The target was an HTH-type FeoC domain-containing transcriptional regulator from Sutterella sp. AM11-39, or possibly one domain of it. Its binding site was a mostly helical surface that combined nonpolar side chains with polar and charged ones.

Target sequence: MSLLMDIQDYLRRYGTATQPELAQQFRTTFEMVEMVAETLRTKGKVRFTKVLPACASGACSGSCAQTPKHDEGKRVPVRVYEWIGTKP

Starting minibinder, 65 residues: MSERERRDLIRLIRKAMRLARRIMRRARDPNDRRTRRQIRQALELIVDIIKLFLEEDAAELLLNN

This is the structural model for those sequences.
Amino acid sequence: MSLLMDIQDYLRRYGTATQPELAQQFRTTFEMVEMVAETLRTKGKVRFTKVLPACASGACSGSCAQTPKHDEGKRVPVRVYEWIGTKP
Amino acid sequence: MSERERRDLIRLIRKAMRLARRIMRRARDPNDRRTRRQIRQALELIVDIIKLFLEEDAAELLLNN
């Protein structure tokens, strides 16, 4: 039932997860996920990174019927949490 | 528990309490069910943080048996 334990177990099983992924998976807010992640980082179990969305690689140019993604909106880096503690 | 871990515990508790206070200040109606649930979740997180740090202390005691 503990959100902290649930997120810890999830990261331990899958190795990495994004902040939005965790918020959706456990039906909570980004602020709550950040608090849990900060706790796990403090204990040395998780590290933080930021990654750009996959389209940031620029491989999607050309035949798309839609306008280029670079012009439509701002890309926001996504926080990624990586499990660095002991494995189960 | 080391002195650094004690300071970290206090820092994390303070951050979680600030989150709970922020939820209360943003609430238009303090009796709102969603607001009360969010506050409860923040307080439950504080308890879980404390349990996590105490779990390590218990492990150290067992190692001395």

All complexes were modeled, and all binding outcomes were predicted rather than measured. Initially, binder helix 1 lay along target Glu31, Met35, Glu38 and Thr42, while helix 2 met target Leu4, Met32, Val36 and Lys43. Each mutant was built from and compared with the working design, the best sequence up to that point.

With L12A/F53I, predicted binding persisted essentially unchanged. Binder Leu12 had rested against target Glu38, Thr39 and Thr42, whereas alanine only grazed Thr39, and binder Ile53 lost the contact with target Lys43. Binder Leu9 reached target Thr42, perhaps compensating. The starting design was retained.

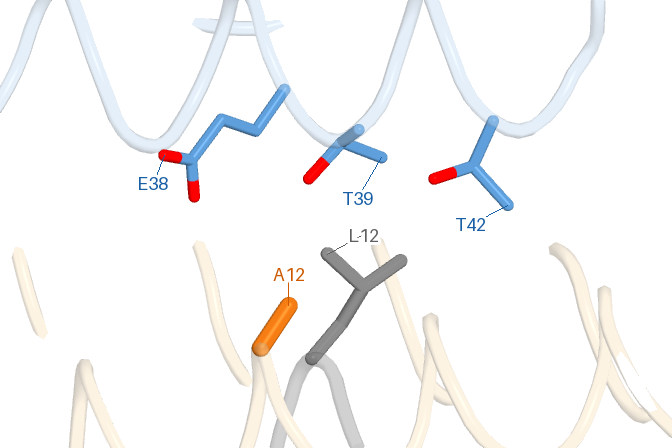
L12A beside target Glu38, Thr39 and Thr42, with the old side chain gray, the new one orange and target residues blue. Dashes in these pictures mark polar contacts in a single prediction; the text goes by what most predictions agree on, which may be fewer bonds.

L19H/D48N made for a comparable binder in the model and was not kept. Binder His19 touched target Met35 as well as Glu31. Binder Asn48 stayed against target Leu4 but lost the aspartate's hydrogen bond to Ser2, suggesting that this bond was dispensable here.

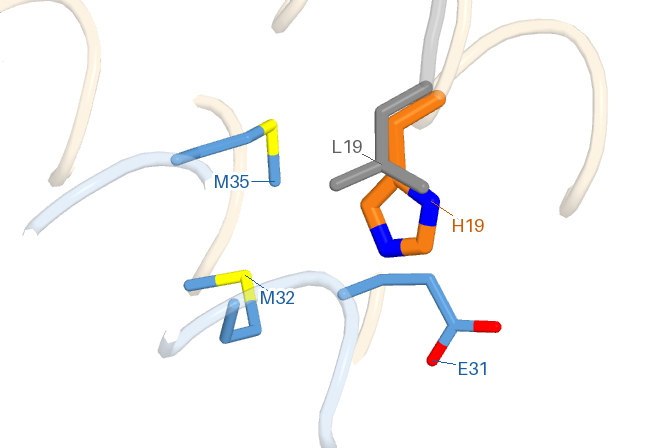
L19H with target Glu31, Met32 and Met35.

The E5S/Q38L mutant improved predicted binding and became the working design. On binder helix 2, Gln38 had only brushed target Thr29, whereas leucine settled against both Thr29 and Met32. Binder Ser5 gave up a salt bridge to target Lys43. The added nonpolar packing plausibly outweighed that loss, although neither mutation was tested alone.

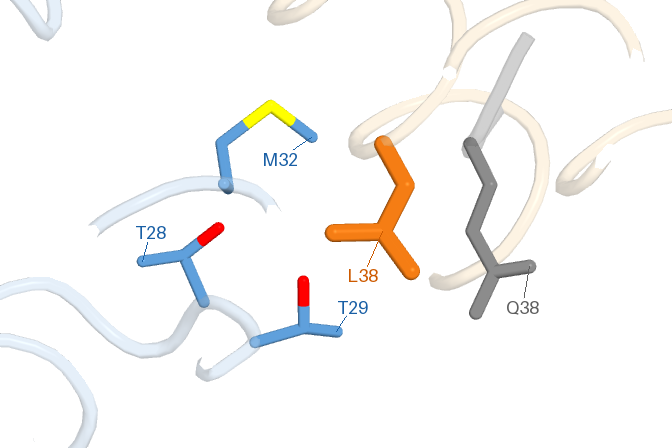
Q38L with target Thr28, Thr29 and Met32.

When K15M/L52M/L54P was applied, computed binding strengthened, and all three mutations were carried forward. Binder Met15 added target Glu38 to the lysine's contact with Met35. Binder Leu52 had by then touched only target Lys43, while methionine also reached Leu4 and formed a backbone hydrogen bond with Lys43. Flexible nonpolar chains may have fitted these surfaces better, though Pro54 in the binder loop, which made no stable contact, could have acted indirectly.

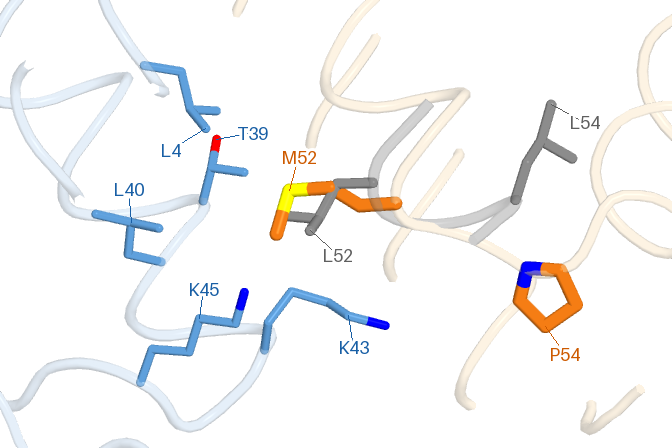
L52M/L54P with target Leu4, Thr39, Leu40, Lys43 and Lys45.

D57E/A59R gave a binder of similar predicted strength and was set aside. These positions, in the binder's loop and third helix, had no lasting contact with the target before or after mutation.

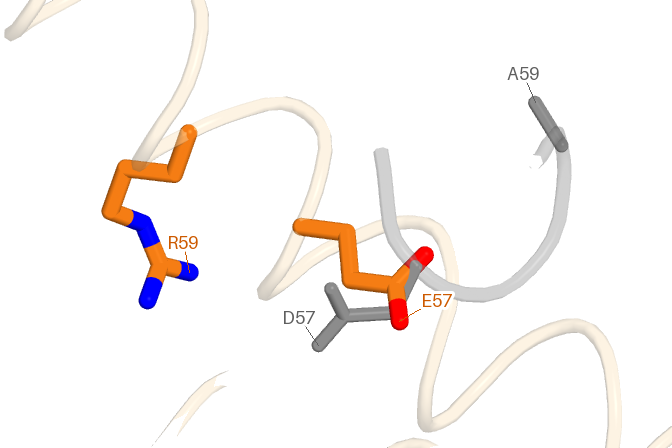
D57E/A59R, with the old binder laid onto the new pose and no target residue near enough to draw.

D8E/M52Y reduced predicted binding and was rejected. Binder Glu8 stayed on target Thr42. Tyr52 reached further than methionine, hydrogen bonding to target Gln8 and Lys45, but binder Leu19 and Leu38 lost target Met35 and Met32, respectively. Accommodating the ring may have disturbed packing elsewhere.

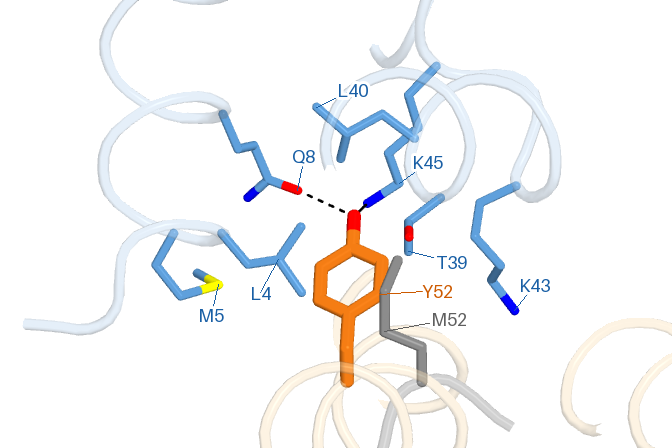
M52Y with target residues including Leu4, Gln8, Lys43 and Lys45.

With L12V/E44K, modeled binding weakened sharply, and the working design stood. The shorter binder Val12 lost target Met35 and only skimmed Glu38, Thr39 and Thr42. Binder Lys44 pressed against target Ser2, which glutamate had scarcely reached. Because alanine had been tolerated at position 12, lost bulk alone seemed an insufficient explanation. Valine's poor helix propensity or the charge reversal may have mattered.

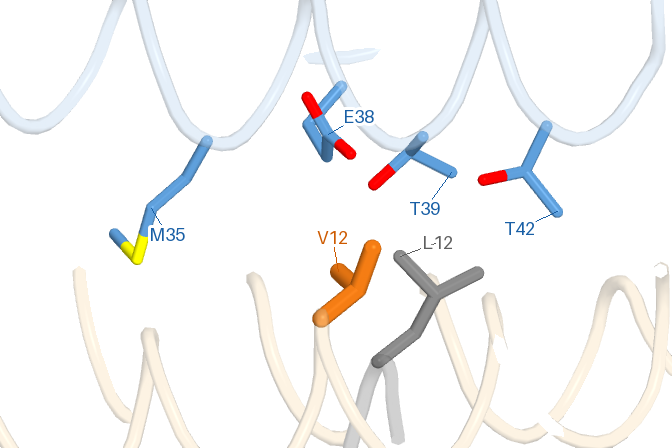
L12V with target Met35, Glu38, Thr39 and Thr42.

A16G/L19E/L38V made for a worse predicted binder and was dropped. Binder Gly16 nearly lost target Met35, and Glu19 lost target Glu31 and Met32, while binder Val38 kept the leucine's partners. Glycine may have loosened helix 1, and the new carboxylate may have been repelled by target Glu31.

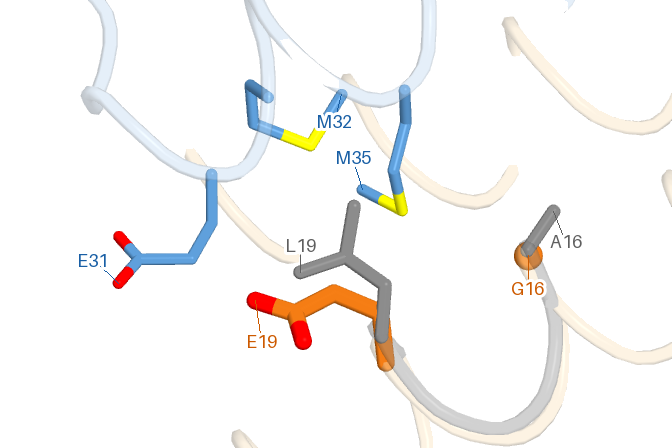
A16G/L19E with target Glu31, Met32 and Met35.

D8E/I13L improved computed binding and became the working design. Binder Glu8 lay against target Thr42, as aspartate had, and position 13 remained without a stable target contact. The contacts did not explain the gain, although both new residues generally favor helices more than those they replaced.

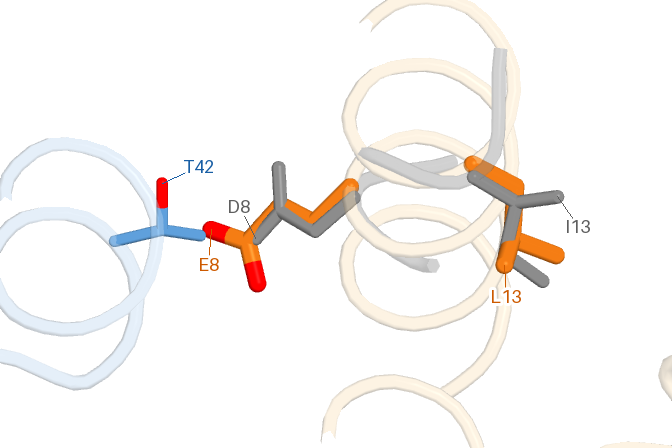
D8E/I13L with target Thr42.

When R11E/Q41R was introduced, predicted binding probably weakened, and the pair was not adopted. Binder Glu11 lost the arginine's salt bridge to target Glu38 and hydrogen bond to Thr42, as might be expected of an acid placed near another acid. At binder position 41, arginine kept target Leu3 and Met32 but traded a hydrogen bond to Thr28 for one to the Phe26 backbone.

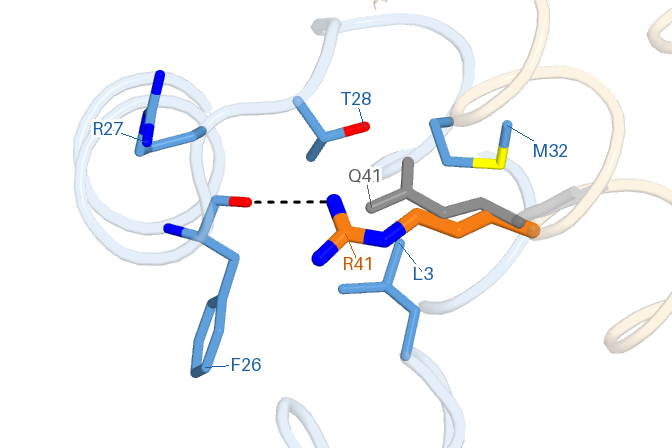
Q41R with target Leu3, Phe26, Arg27, Thr28 and Met32.

R26M/L45M yielded an essentially unchanged binder in the model and was not kept. Binder Met26 lost the salt bridge to target Glu31, a residue that binder Arg22 still contacted. Binder Met45 held target Met35 and Val36 while exchanging Leu4 for Met32, suggesting that either nonpolar chain suited this patch.

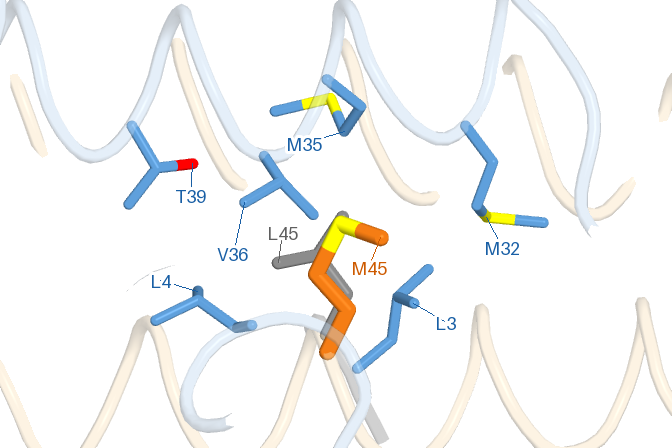
L45M with target residues including Leu4, Met32, Met35 and Val36.

L12N/L19I did essentially nothing to predicted binding, so the working design remained. Binder Asn12 retained only target Met35, while Ile19 preserved the leucine's contacts. Binder Leu9 again reached target Thr42, and binder Glu8 hydrogen bonded to it, possibly offsetting the lost packing.

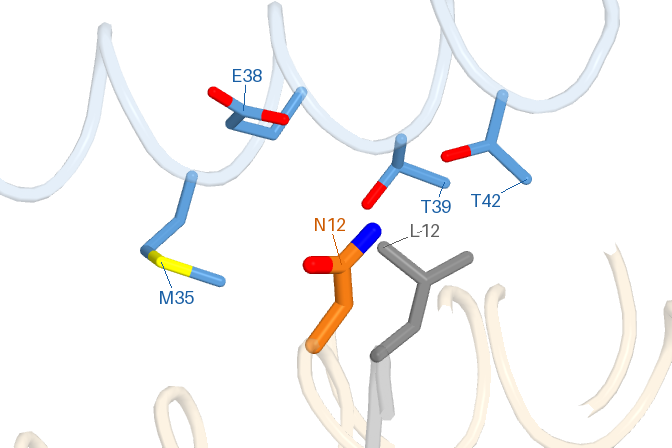
L12N with target Met35, Glu38, Thr39 and Thr42.

With E8K/L19A/E44D, computed binding fell steeply, and the mutant was discarded. Binder Lys8 still met target Thr42, but Ala19 lost target Met32 and Asp44 lost a faint contact with target Ser2. Binder Leu12 and Ala16 also left target Met35, suggesting a wider loosening that could not be assigned to one mutation.

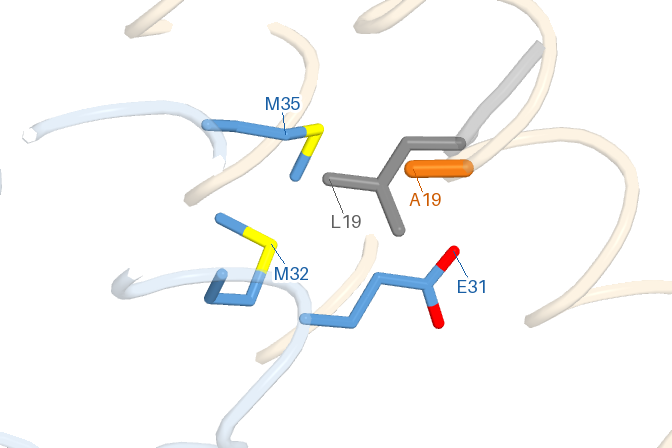
L19A with target Glu31, Met32 and Met35.

R26L/R37K made for a poorer predicted binder and was rejected. Binder Leu26 lost the salt bridge to target Glu31, while Lys37, like arginine, hardly reached target Arg27. The same bridge had been lost without evident cost in R26M/L45M, so the contacts left this decline unexplained.

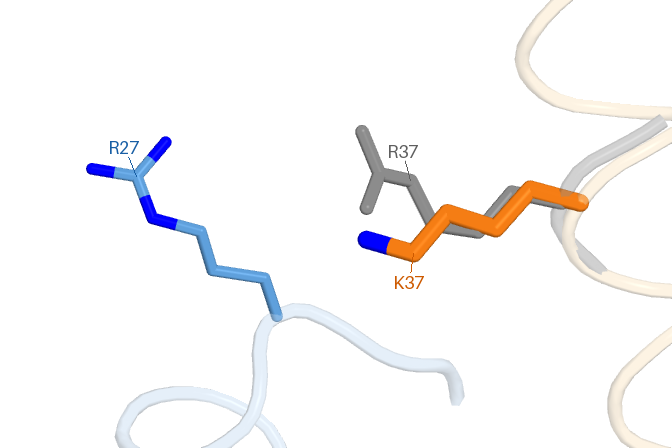
R37K with target Arg27.

A16W/I49N greatly reduced predicted binding and was not retained. The mutant could not be placed reliably on the target, leaving its contacts unknown. Binder Ala16 had sat against target Met35, where tryptophan may have been too large. Asparagine also removed nonpolar bulk from binder helix 2 near target Met35 and Thr39.

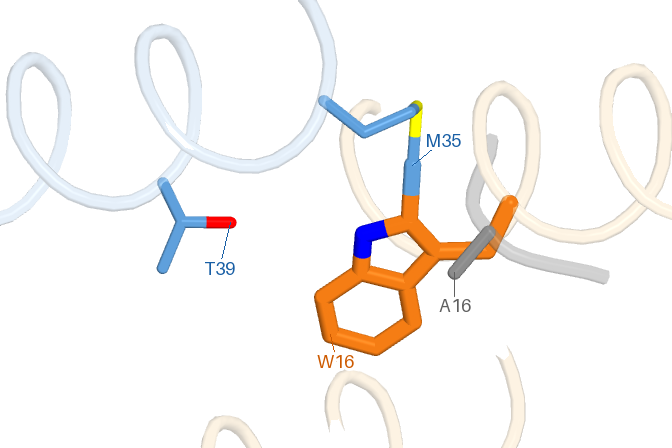
A16W with target Met35 and Thr39.

When A16R/Q41T/D48N was applied, modeled binding weakened severely, no dependable complex emerged, and the mutant was dropped. Binder Gln41 had contacted target Leu3 and Met32 and hydrogen bonded to Thr28. Since D48N had been tolerated earlier, crowding at binder position 16 or shortened reach at 41 seemed likelier causes.

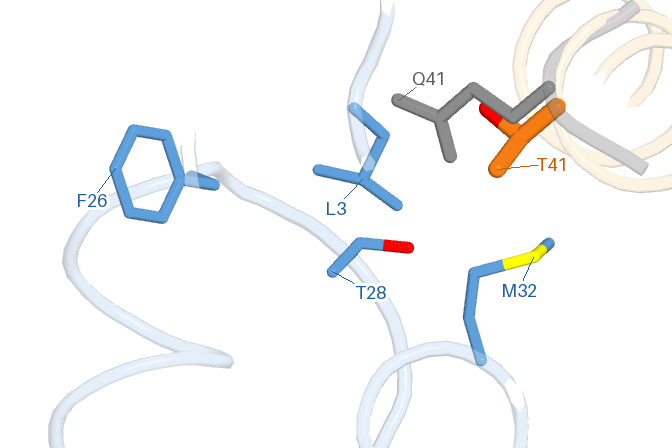
Q41T laid onto the earlier design's pose, with target Leu3, Phe26, Thr28 and Met32.

E8N/L12F/E44Q produced a far worse predicted binder and was set aside. Binder Asn8 kept target Thr42 and Gln44 settled on target Ser2, but binder Phe12 and Ala16 both lost target Met35. The ring may have fitted poorly, although this large decline again coincided with replacement of binder Glu44.

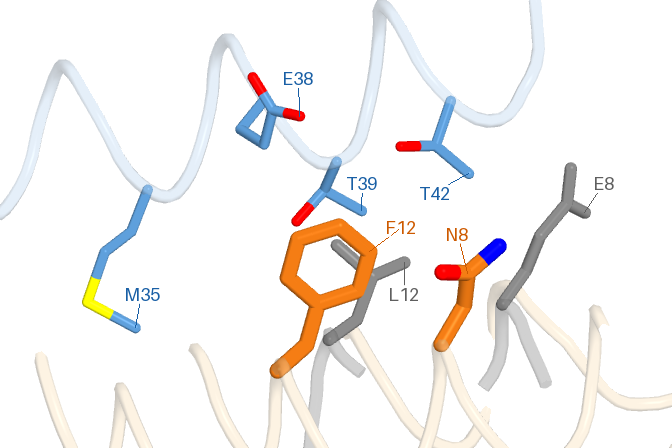
E8N/L12F with target Met35, Glu38, Thr39 and Thr42.

R22Y/M52E sharply reduced computed binding and was rejected. Binder Glu52 gained a salt bridge to target Lys43 but lost the methionine's packing against Leu4 and Thr39. Binder Tyr22 only grazed target Glu31, which lost its bridges to both binder positions 22 and 26. The new ion pair apparently could not repay these losses.

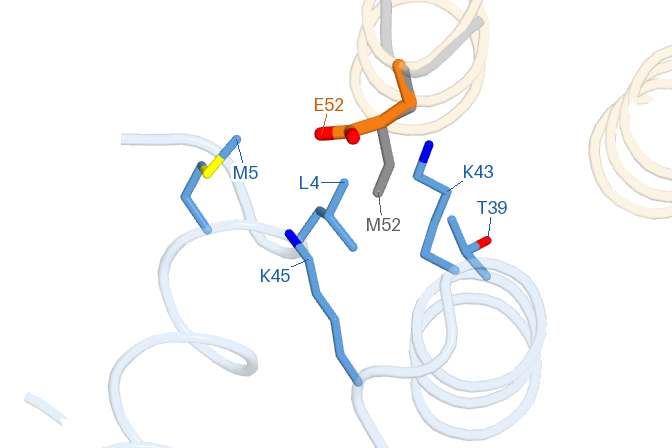
M52E with target Leu4, Met5, Thr39, Lys43 and Lys45.

The best design overall carried E5S/D8E/I13L/K15M/Q38L/L52M/L54P and was predicted to bind far better than the starting design.

Final sequence: MSERSRRELIRLLRMAMRLARRIMRRARDPNDRRTRRLIRQALELIVDIIKMFPEEDAAELLLNN

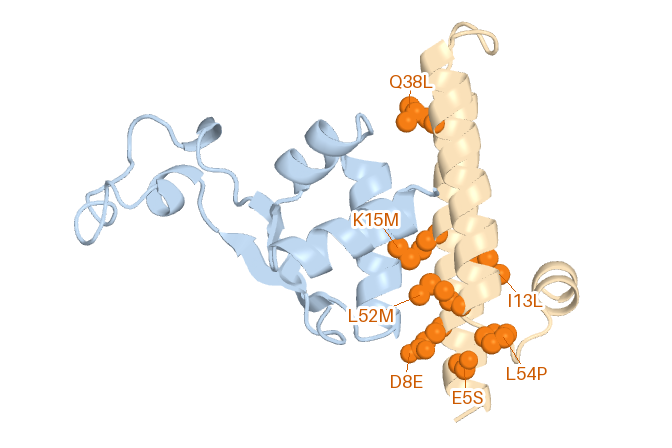
The final complex, with the target pale blue, the binder pale orange and side chains that differ from the start as orange spheres.

The predictions favored moderately sized nonpolar side chains over target Leu4, Met32, Met35, Val36 and Thr39. Binder Leu12, Met15, Leu19, Leu38, Leu45 and Met52 supplied these, with a small Ala16 against target Met35. Around this patch, binder Arg11 paired with target Glu38, and binder Arg22 and Arg26 with target Glu31. Binder Gln41 and Asp48 hydrogen bonded to target Thr28 and Ser2, respectively, and binder Glu8 rested on target Thr42. Positions 12, 19, 26, 45 and 48 of the binder each tolerated some substitution.

The models disfavored mutants with glycine or bulky residues at binder position 16, valine or phenylalanine at 12, glutamate or alanine at 19, tyrosine or glutamate at 52, and probably glutamate at 11. They also favored keeping binder Glu44, despite its marginal contact. Because every mutation was tested alongside others, these preferences remained inferences, but added polar contacts generally did not improve predicted binding when they came at the expense of nonpolar packing.